The binder covered a patch made largely of loops on its target, a ribosomal L7Ae/L30e/S12e/Gadd45 family protein from a Nanoarchaeota archaeon. This surface offered exposed backbone and an aromatic ring, with charged side chains nearby.

Target sequence: MSLTELKKALKEKTITFGTEKTLKMLRDGKAKKVFISSNCPEATKETIEYYVKLNNIDLIKLRIPNDEIGLTCKKQFGISVLCY

Starting binder, a 125-residue nanobody: QVQLVESGGGVVQTGDSLMLSCTVSGHTFSTYDMGWFRQTPRKQREFVAAILRRGGIAIYGNSVKGRFTVSRDNAKNMVYLRMNSLKPEDTAVYFCAVIADASSPDELLEGAAYWGQGTQVTVSS

Predicted complex (target, then binder):
């Protein structure tokens, strides 16, 4: 379910990858949906949760780690946070 | 939680070699890309080297390429940085970190999480 949603977003949306870029999108009111990895750092998760709640944005907590998200997104590195 | 402890820093002479170690606690070590960074008092932390979780691929900053070698031992949860041909401009506090996300090499610093406390390297003329 949630991995399918990520794969659909990869096909249909312009994705912003990374924690800092996603936080900037959230602060600027430009994020519509945020995905985080199962092993997302706790401090990062808490900060993301604060902003998504403040801005009423959907947060998808993926059940796969950053390593596998990176592979799914065809990135050389792991991905813990992404948004559109 | 993940904790990182750097060791091996010290005072050395120009041209010397030094090996830094980073011990990483936690079960997530094998899923993370790992990095070394450094900082002088007047500058932001800069990227030094990274070792990816898969394939043993190493990435180096331009100023250290050919002189530094990064490696990891997943069985021991250790990351190493061997620094050869040290120069005074290598003087810095060296940090080990987990690289939690990046989409390109330019993003390695901003993708770093779970920082160690740092170890000082001082290279005398």
């Amino acid at each position: 379910m949630s991995l399918t949603e990520l794969k659909k977003a990869l096909k249909e949306k312009t994705i912003t990858f990374g924690t800092e870029k996603t936080l900037k999108m959230l602060r600027d009111g430009k994020a519509k949906k945020v995905f985080i990895s199962s092993n997302c750092p706790e401090a990062t998760k808490e900060t993301i949760e604060y902003y998504v709640k403040l801005n009423n944005i959907d947060l998808i907590k993926l059940r796969i780690p950053n390593d596998e998200i990176g592979l799914t997104c065809k990135k050389q590195f792991g991905i813990s946070v992404l948004c559109y | 939680q993940v904790q990182l402890v750097e060791s091996g820093g010290g005072v050395v002479q120009t041209g010397d070699s030094l090996m830094l170690s980073c011990t990483v606690s936690g079960h997530t070590f094998s899923t993370y890309d790992m990095g070394w960074f450094r900082q002088t008092p007047r500058k932001q932390r800069e990227f030094v080297a990274a070792i990816l979780r898969r394939g043993g691929i190493a990435i180096y900053g331009n100023s250290v390429k050919g002189r530094f070698t990064v490696s990891r031992d997943n069985a021991k949860n250790m990351v190493y940085l061997r620094m050869n041909s040290l120069k005074p401009e290598d003087t810095a506090v060296y940090f080990c970190a987990v690289i939690a996300d990046a989409s390109s090499p330019d993003e390695l610093l901003e993708g770093a999480a779970y920082w160690g406390q740092g170890t000082q390297v001082t290279v005398s003329s």

Numbering runs sequentially along each chain and follows no antibody scheme. All structures and effects on binding were computed, and none was measured in a laboratory. Each trial altered the best design so far, called the incumbent.

Trial 1, E107Q, neutralized a CDR3 glutamate that formed a salt bridge with target Lys21. Of the two designs, the incumbent was the better predicted binder. Gln107 only grazed the lysine, and binder Arg53 and Asp101 lost hydrogen bonds to the backbone of target Gln76 and Val81, respectively. The charge pair probably helped seat the loop.

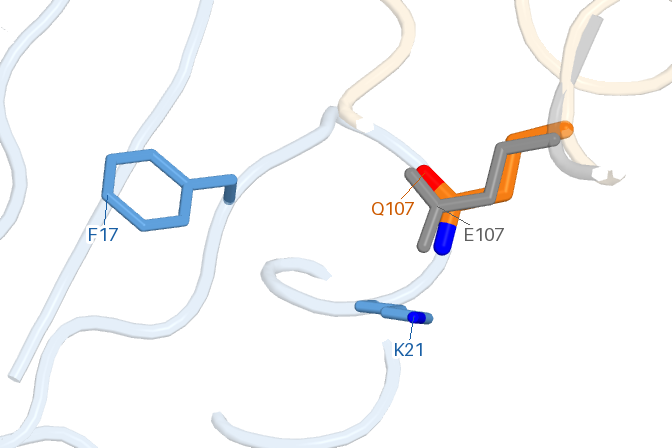
E107Q near target Phe17 and Lys21, with the old side chain gray, the new one orange and target residues blue. These views use one predicted model apiece and draw its polar contacts as dashes; the text counts only contacts that most of the models share.

Trial 2, Y32F, removed the hydroxyl from a CDR1 tyrosine that lay against target Asn39 and Asn66 and hydrogen-bonded to the Asn39 backbone. The variant outperformed the incumbent in the prediction, and the change was kept. Phe32 lost the hydrogen bond but still rested on both asparagines. The bond may not have repaid the cost of stripping water from the hydroxyl.

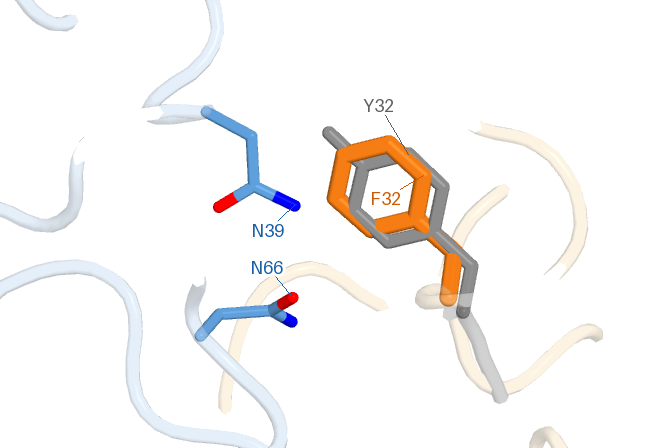
Y32F beside target Asn39 and Asn66.

Trial 3, R53S, shortened a CDR2 arginine that leaned on target Asp67 and hydrogen-bonded to the backbone of target Gln76. Predicted binding went up, and the change joined Y32F. Ser53 hydrogen-bonded to Asp67, while binder Arg54 traded its salt bridge with that aspartate for a hydrogen bond to the backbone of target Lys75. Binder Thr31 reached target Pro65 and binder Ala113 reached target Pro41, although binder Ser103 eased away from Lys75. A small polar residue may have let the loops settle more favorably.

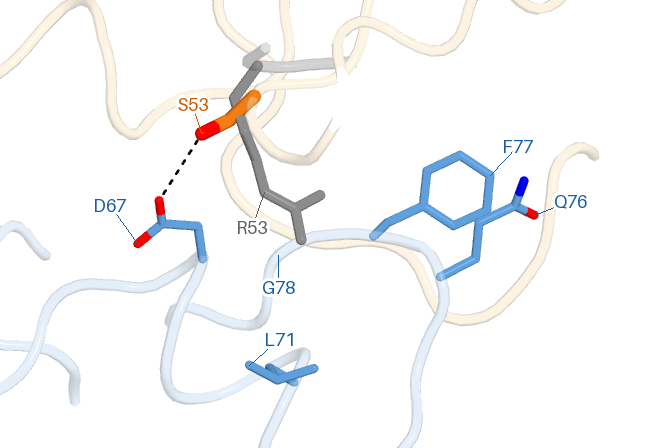
R53S with target Asp67, Leu71, Gln76, Phe77 and Gly78.

Trial 4, P105I, replaced a CDR3 proline resting on target Phe77. Neither design was clearly the better predicted binder, so the proline stayed. Ile105 only brushed the ring, and binder Leu52 lost contact with target Gln76. These contacts apparently had some slack.

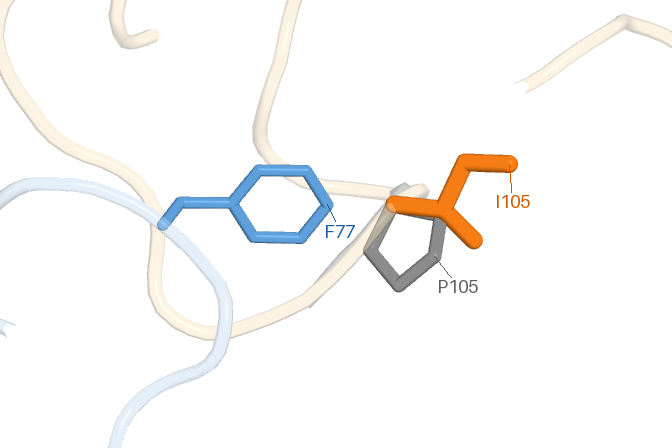
P105I beside target Phe77.

Trial 5, S103D, added a negative charge where a CDR3 serine skimmed target Phe17, Lys75, Phe77 and Ile79. The variant was predicted to outperform the incumbent and replaced it, retaining Y32F+R53S. Asp103 lay against Phe17 and formed salt bridges with target Lys21 and Lys75. The carboxylate probably exploited positive charge that serine had left underused.

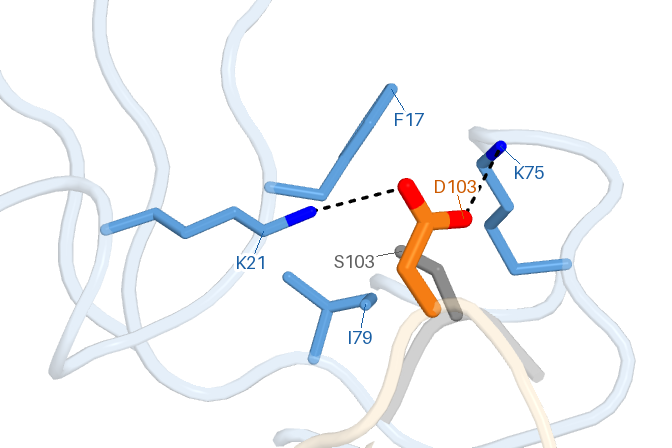
S103D among target Phe17, Lys21, Lys75 and Ile79.

Trial 6, D101E, lengthened a CDR3 aspartate nestled against target Gly18, Thr19, Ile79 and Ser80. It hydrogen-bonded to the Thr19 side chain and to the target backbone at Thr19, Ser80 and Val81. Computed binding stayed about flat, and the aspartate was retained. Glu101 reproduced those contacts, though binder Ala100 lost its backbone-to-backbone bond with Ser80. The site seemed to accept a carboxylate at either length.

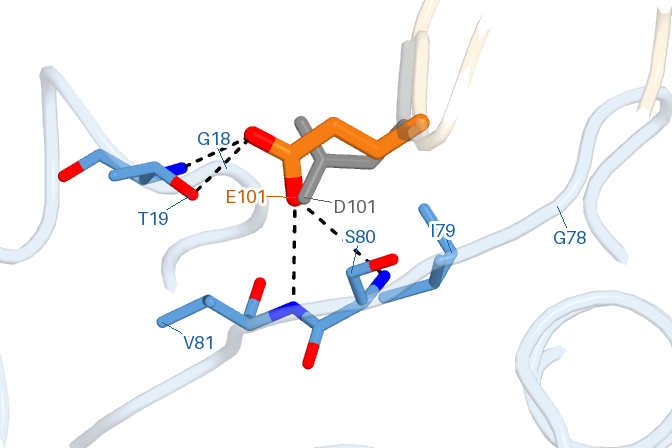
D101E with target Gly18, Thr19 and Gly78 through Val81.

Trial 7, Y114F, took the hydroxyl off a CDR3 tyrosine lying on target Pro41. Of the two, the incumbent was predicted to bind better. Phe114 still met the proline, but binder Ala113 no longer did. The hydroxyl may have helped position this end of the loop, although it had no evident bonding partner on the target.

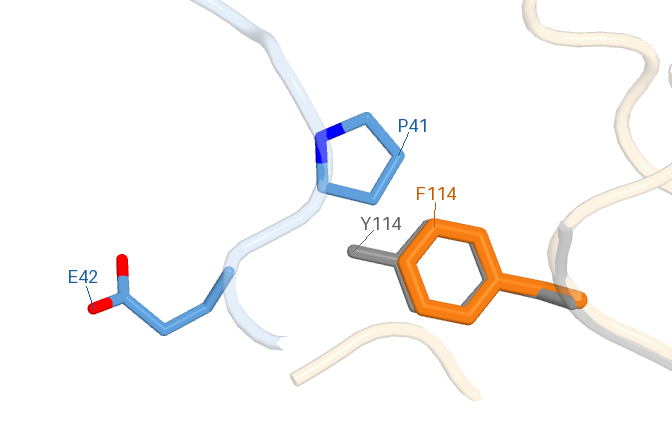
Y114F beside target Pro41 and Glu42.

Trial 8, S104A, altered a CDR3 serine in marginal contact with target Phe77. The variant performed like the incumbent in the prediction and was not adopted. Ala104 touched the ring just as lightly, suggesting that the hydroxyl contributed little.

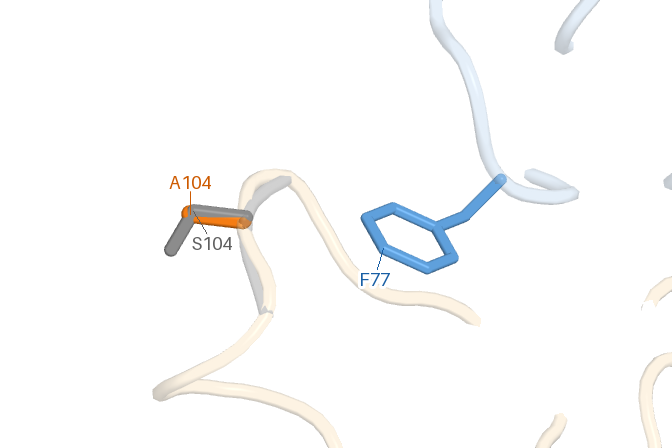
S104A near target Phe77.

Trial 9, A102S, added a hydroxyl to a CDR3 alanine that sat on target Phe77 and shared a backbone-to-backbone hydrogen bond with target Gly78. Predicted binding went down. Ser102 kept both interactions, so the contacts did not explain the loss. A polar group may have been costly to bury beside the ring.

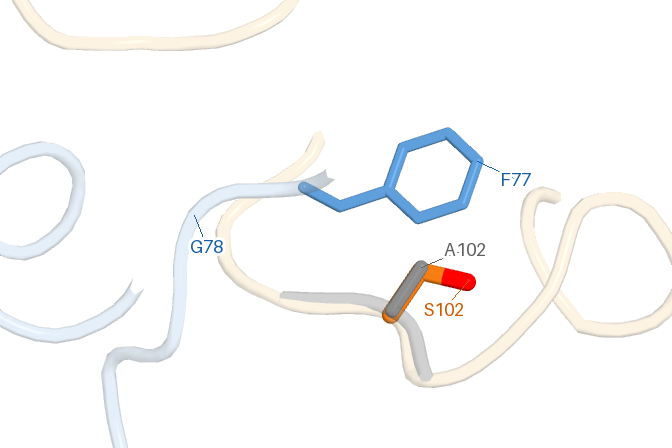
A102S with target Phe77 and Gly78.

Trial 10, L108I, moved the branch point of a CDR3 leucine that also pressed on target Phe77. The prediction favored the incumbent over the variant. Ile108 still met the ring, while binder Tyr114 gained a hydrogen bond to the backbone of target Glu42 and binder Ala113 left target Pro41. Branching nearer the backbone may have shifted the loop unfavorably.

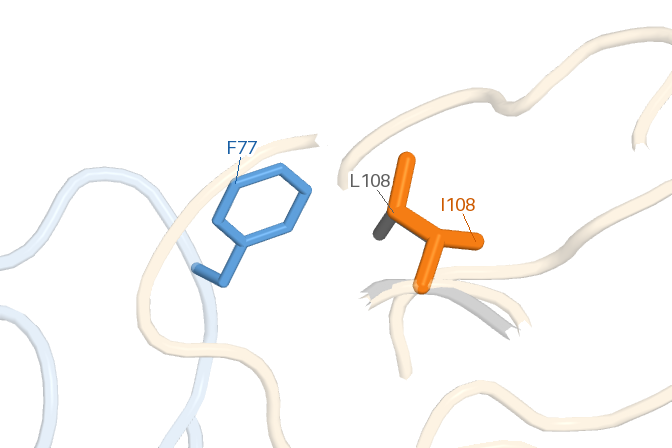
L108I beside target Phe77.

Trial 11, D101G, removed the binder side chain that hydrogen-bonded into the site formed by target Thr19, Ser80 and Val81. The variant was predicted to underperform the incumbent by a wide margin. It could not be placed reliably on the target, so its contacts were unknown. Given that glutamate was tolerated, losing the carboxylate probably removed an anchor.

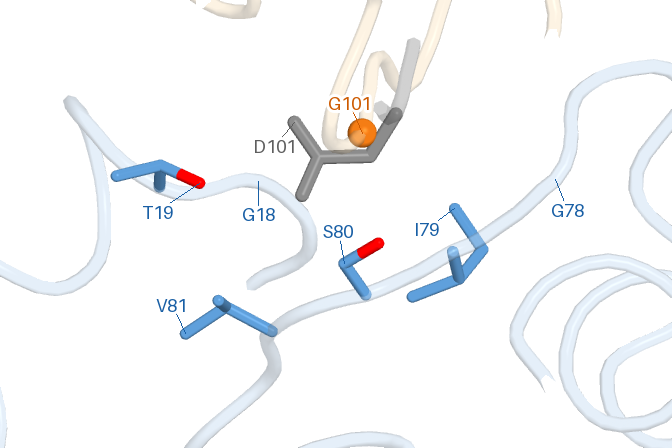
D101G with target Gly18, Thr19 and Gly78 through Val81.

Trial 12, D101L, exchanged the same aspartate, with its bonds to the target backbone, for a nonpolar residue of similar shape. Computed binding fell sharply. Again no dependable bound arrangement emerged. Bulk apparently could not stand in for a carboxylate, which can accept hydrogen bonds from backbone amides and a threonine hydroxyl.

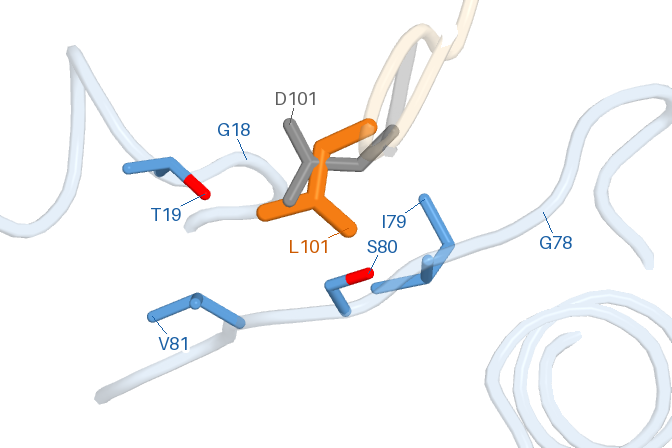
D101L laid onto the earlier design's pose, with target Gly18, Thr19 and Gly78 through Val81.

Trial 13, D33Q, put a longer, neutral side chain in place of a CDR1 aspartate hydrogen-bonded to the backbone of target Gly78. Of the two, the incumbent was by far the better predicted binder. Gln33 kept that bond and added contact with target Phe77. Binder Arg54 gave up the backbone of target Lys75 for salt bridges with target Asp67 and Glu68. These contacts did not account for so large a loss, but aspartate's charge or short reach may have mattered.

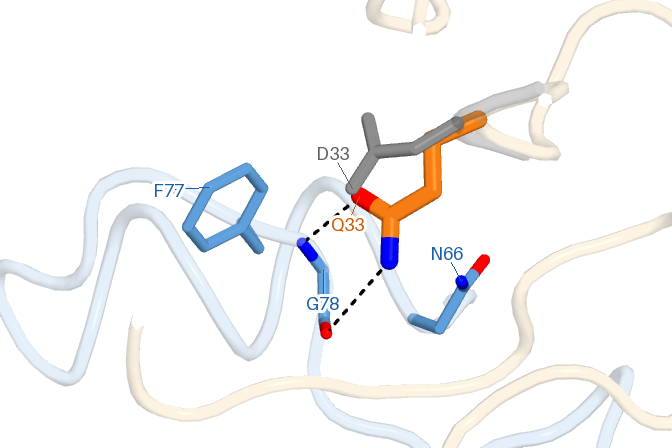
D33Q near target Asn66, Phe77 and Gly78.

Trial 14, Y114K, swapped the binder ring on target Pro41 for a flexible, positive side chain. The variant underperformed the incumbent in the prediction. Lys114 found no lasting partner on the target, while binder Arg54 gained a hydrogen bond to the backbone of target Phe77. Aromatic rings stack well on proline, and losing that fit probably contributed.

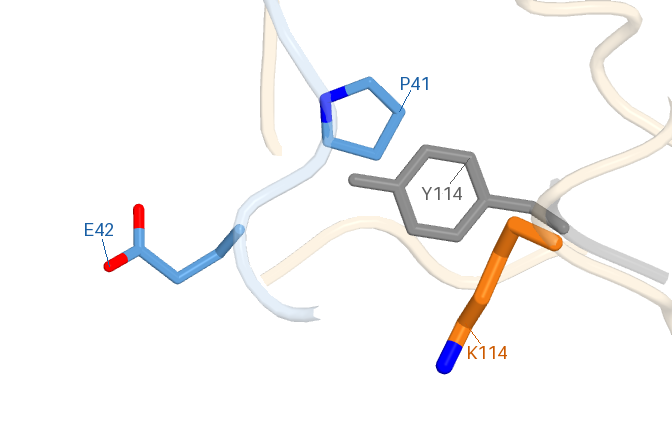
Y114K beside target Pro41 and Glu42.

Trial 15, A102G, removed the methyl group from the binder alanine that touched target Phe77 and paired with the backbone of target Gly78. Predicted binding dropped steeply, and no trustworthy complex was obtained. Glycine probably both gave up contact with the ring and loosened the loop. Together with the serine result, this suggested a need for a small nonpolar side chain.

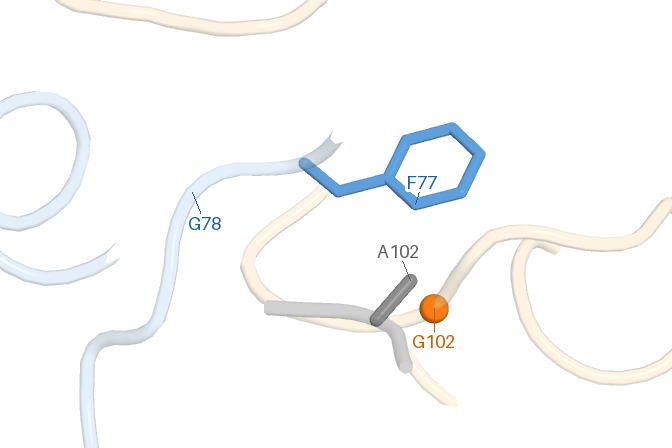
A102G laid onto the earlier design's pose, with target Phe77 and Gly78.

Trial 16, D33F, placed an aromatic ring where the binder aspartate bonded to the backbone of target Gly78. The incumbent was predicted to be much the better binder. Phe33 lay against target Phe77 and Gly78 without the hydrogen bond. Binder Thr31 lost target Asp67, binder Leu52 lost target Gln76 and Phe77, and binder Glu110 came close to the like-charged target Glu20. As with glutamine, a larger neutral residue seemed a poor substitute, here perhaps also displacing its neighbors.

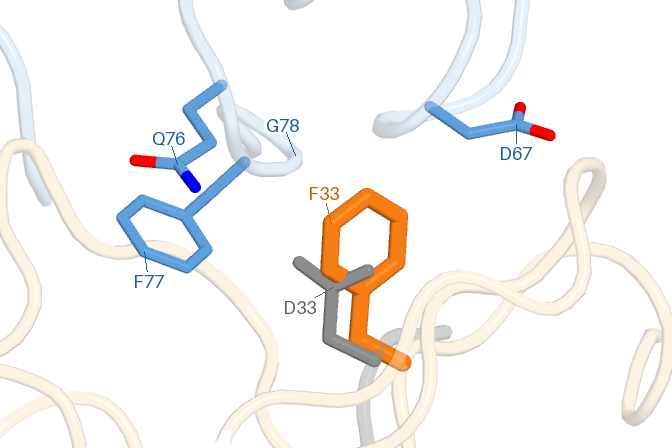
D33F among target Asp67, Gln76, Phe77 and Gly78.

Trial 17, Y114H, substituted a smaller, more polar ring for the binder tyrosine on target Pro41. The variant was predicted to underperform the incumbent. His114 stayed on the proline, but binder Ala113 lost it, as with phenylalanine. The replacements tried here suggested that tyrosine's ring and hydroxyl both mattered.

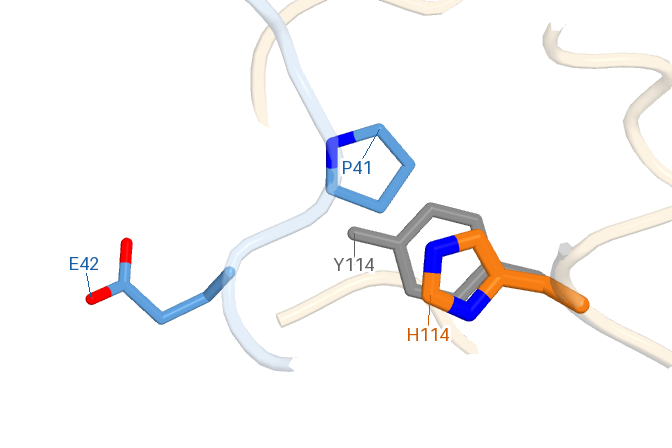
Y114H beside target Pro41 and Glu42.

The best design overall carried Y32F+R53S+S103D. It was predicted to bind far better than the starting nanobody, and its interface was modelled with confidence.

Final sequence: QVQLVESGGGVVQTGDSLMLSCTVSGHTFSTFDMGWFRQTPRKQREFVAAILSRGGIAIYGNSVKGRFTVSRDNAKNMVYLRMNSLKPEDTAVYFCAVIADADSPDELLEGAAYWGQGTQVTVSS

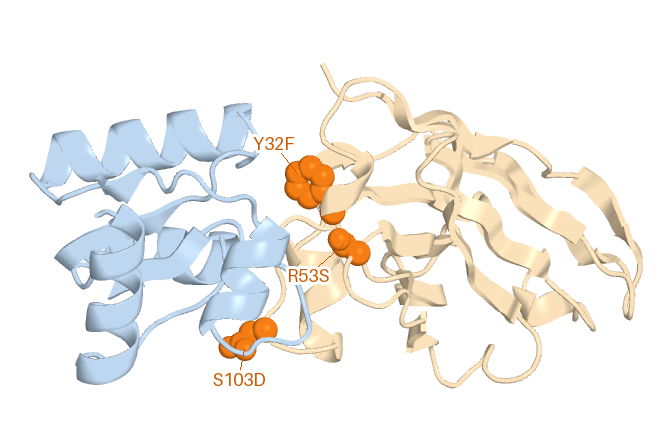
The whole final complex, with the target pale blue, the binder pale orange and the side chains changed by Y32F+R53S+S103D as orange spheres.

The predictions favored a binder anchored on the target's exposed backbone. Binder position 101 needed a carboxylate, from aspartate or glutamate, facing target Thr19, Ser80 and Val81. Binder Ala102 and Asp33 held target Gly78, and neither tolerated the substitutes tried. Acidic residues at binder positions 103 and 107 suited the patch around target Lys21 and Lys75. Target Phe77 was surrounded by nonpolar binder residues, with leucine preferred to isoleucine at 108, while Leu52 and Ile59 went untested. Elsewhere on the binder, the predictions favored phenylalanine at 32, serine at 53 facing target Asp67, and tyrosine at 114 on target Pro41, with some latitude at 104 and 105.

The binder changes most worth avoiding, by predicted cost, were loss of the acid at 101, glycine at 102 and larger neutral residues at 33. Serine at 102, glutamine at 107, isoleucine at 108 and every replacement tried at 114 carried smaller but clear predicted penalties.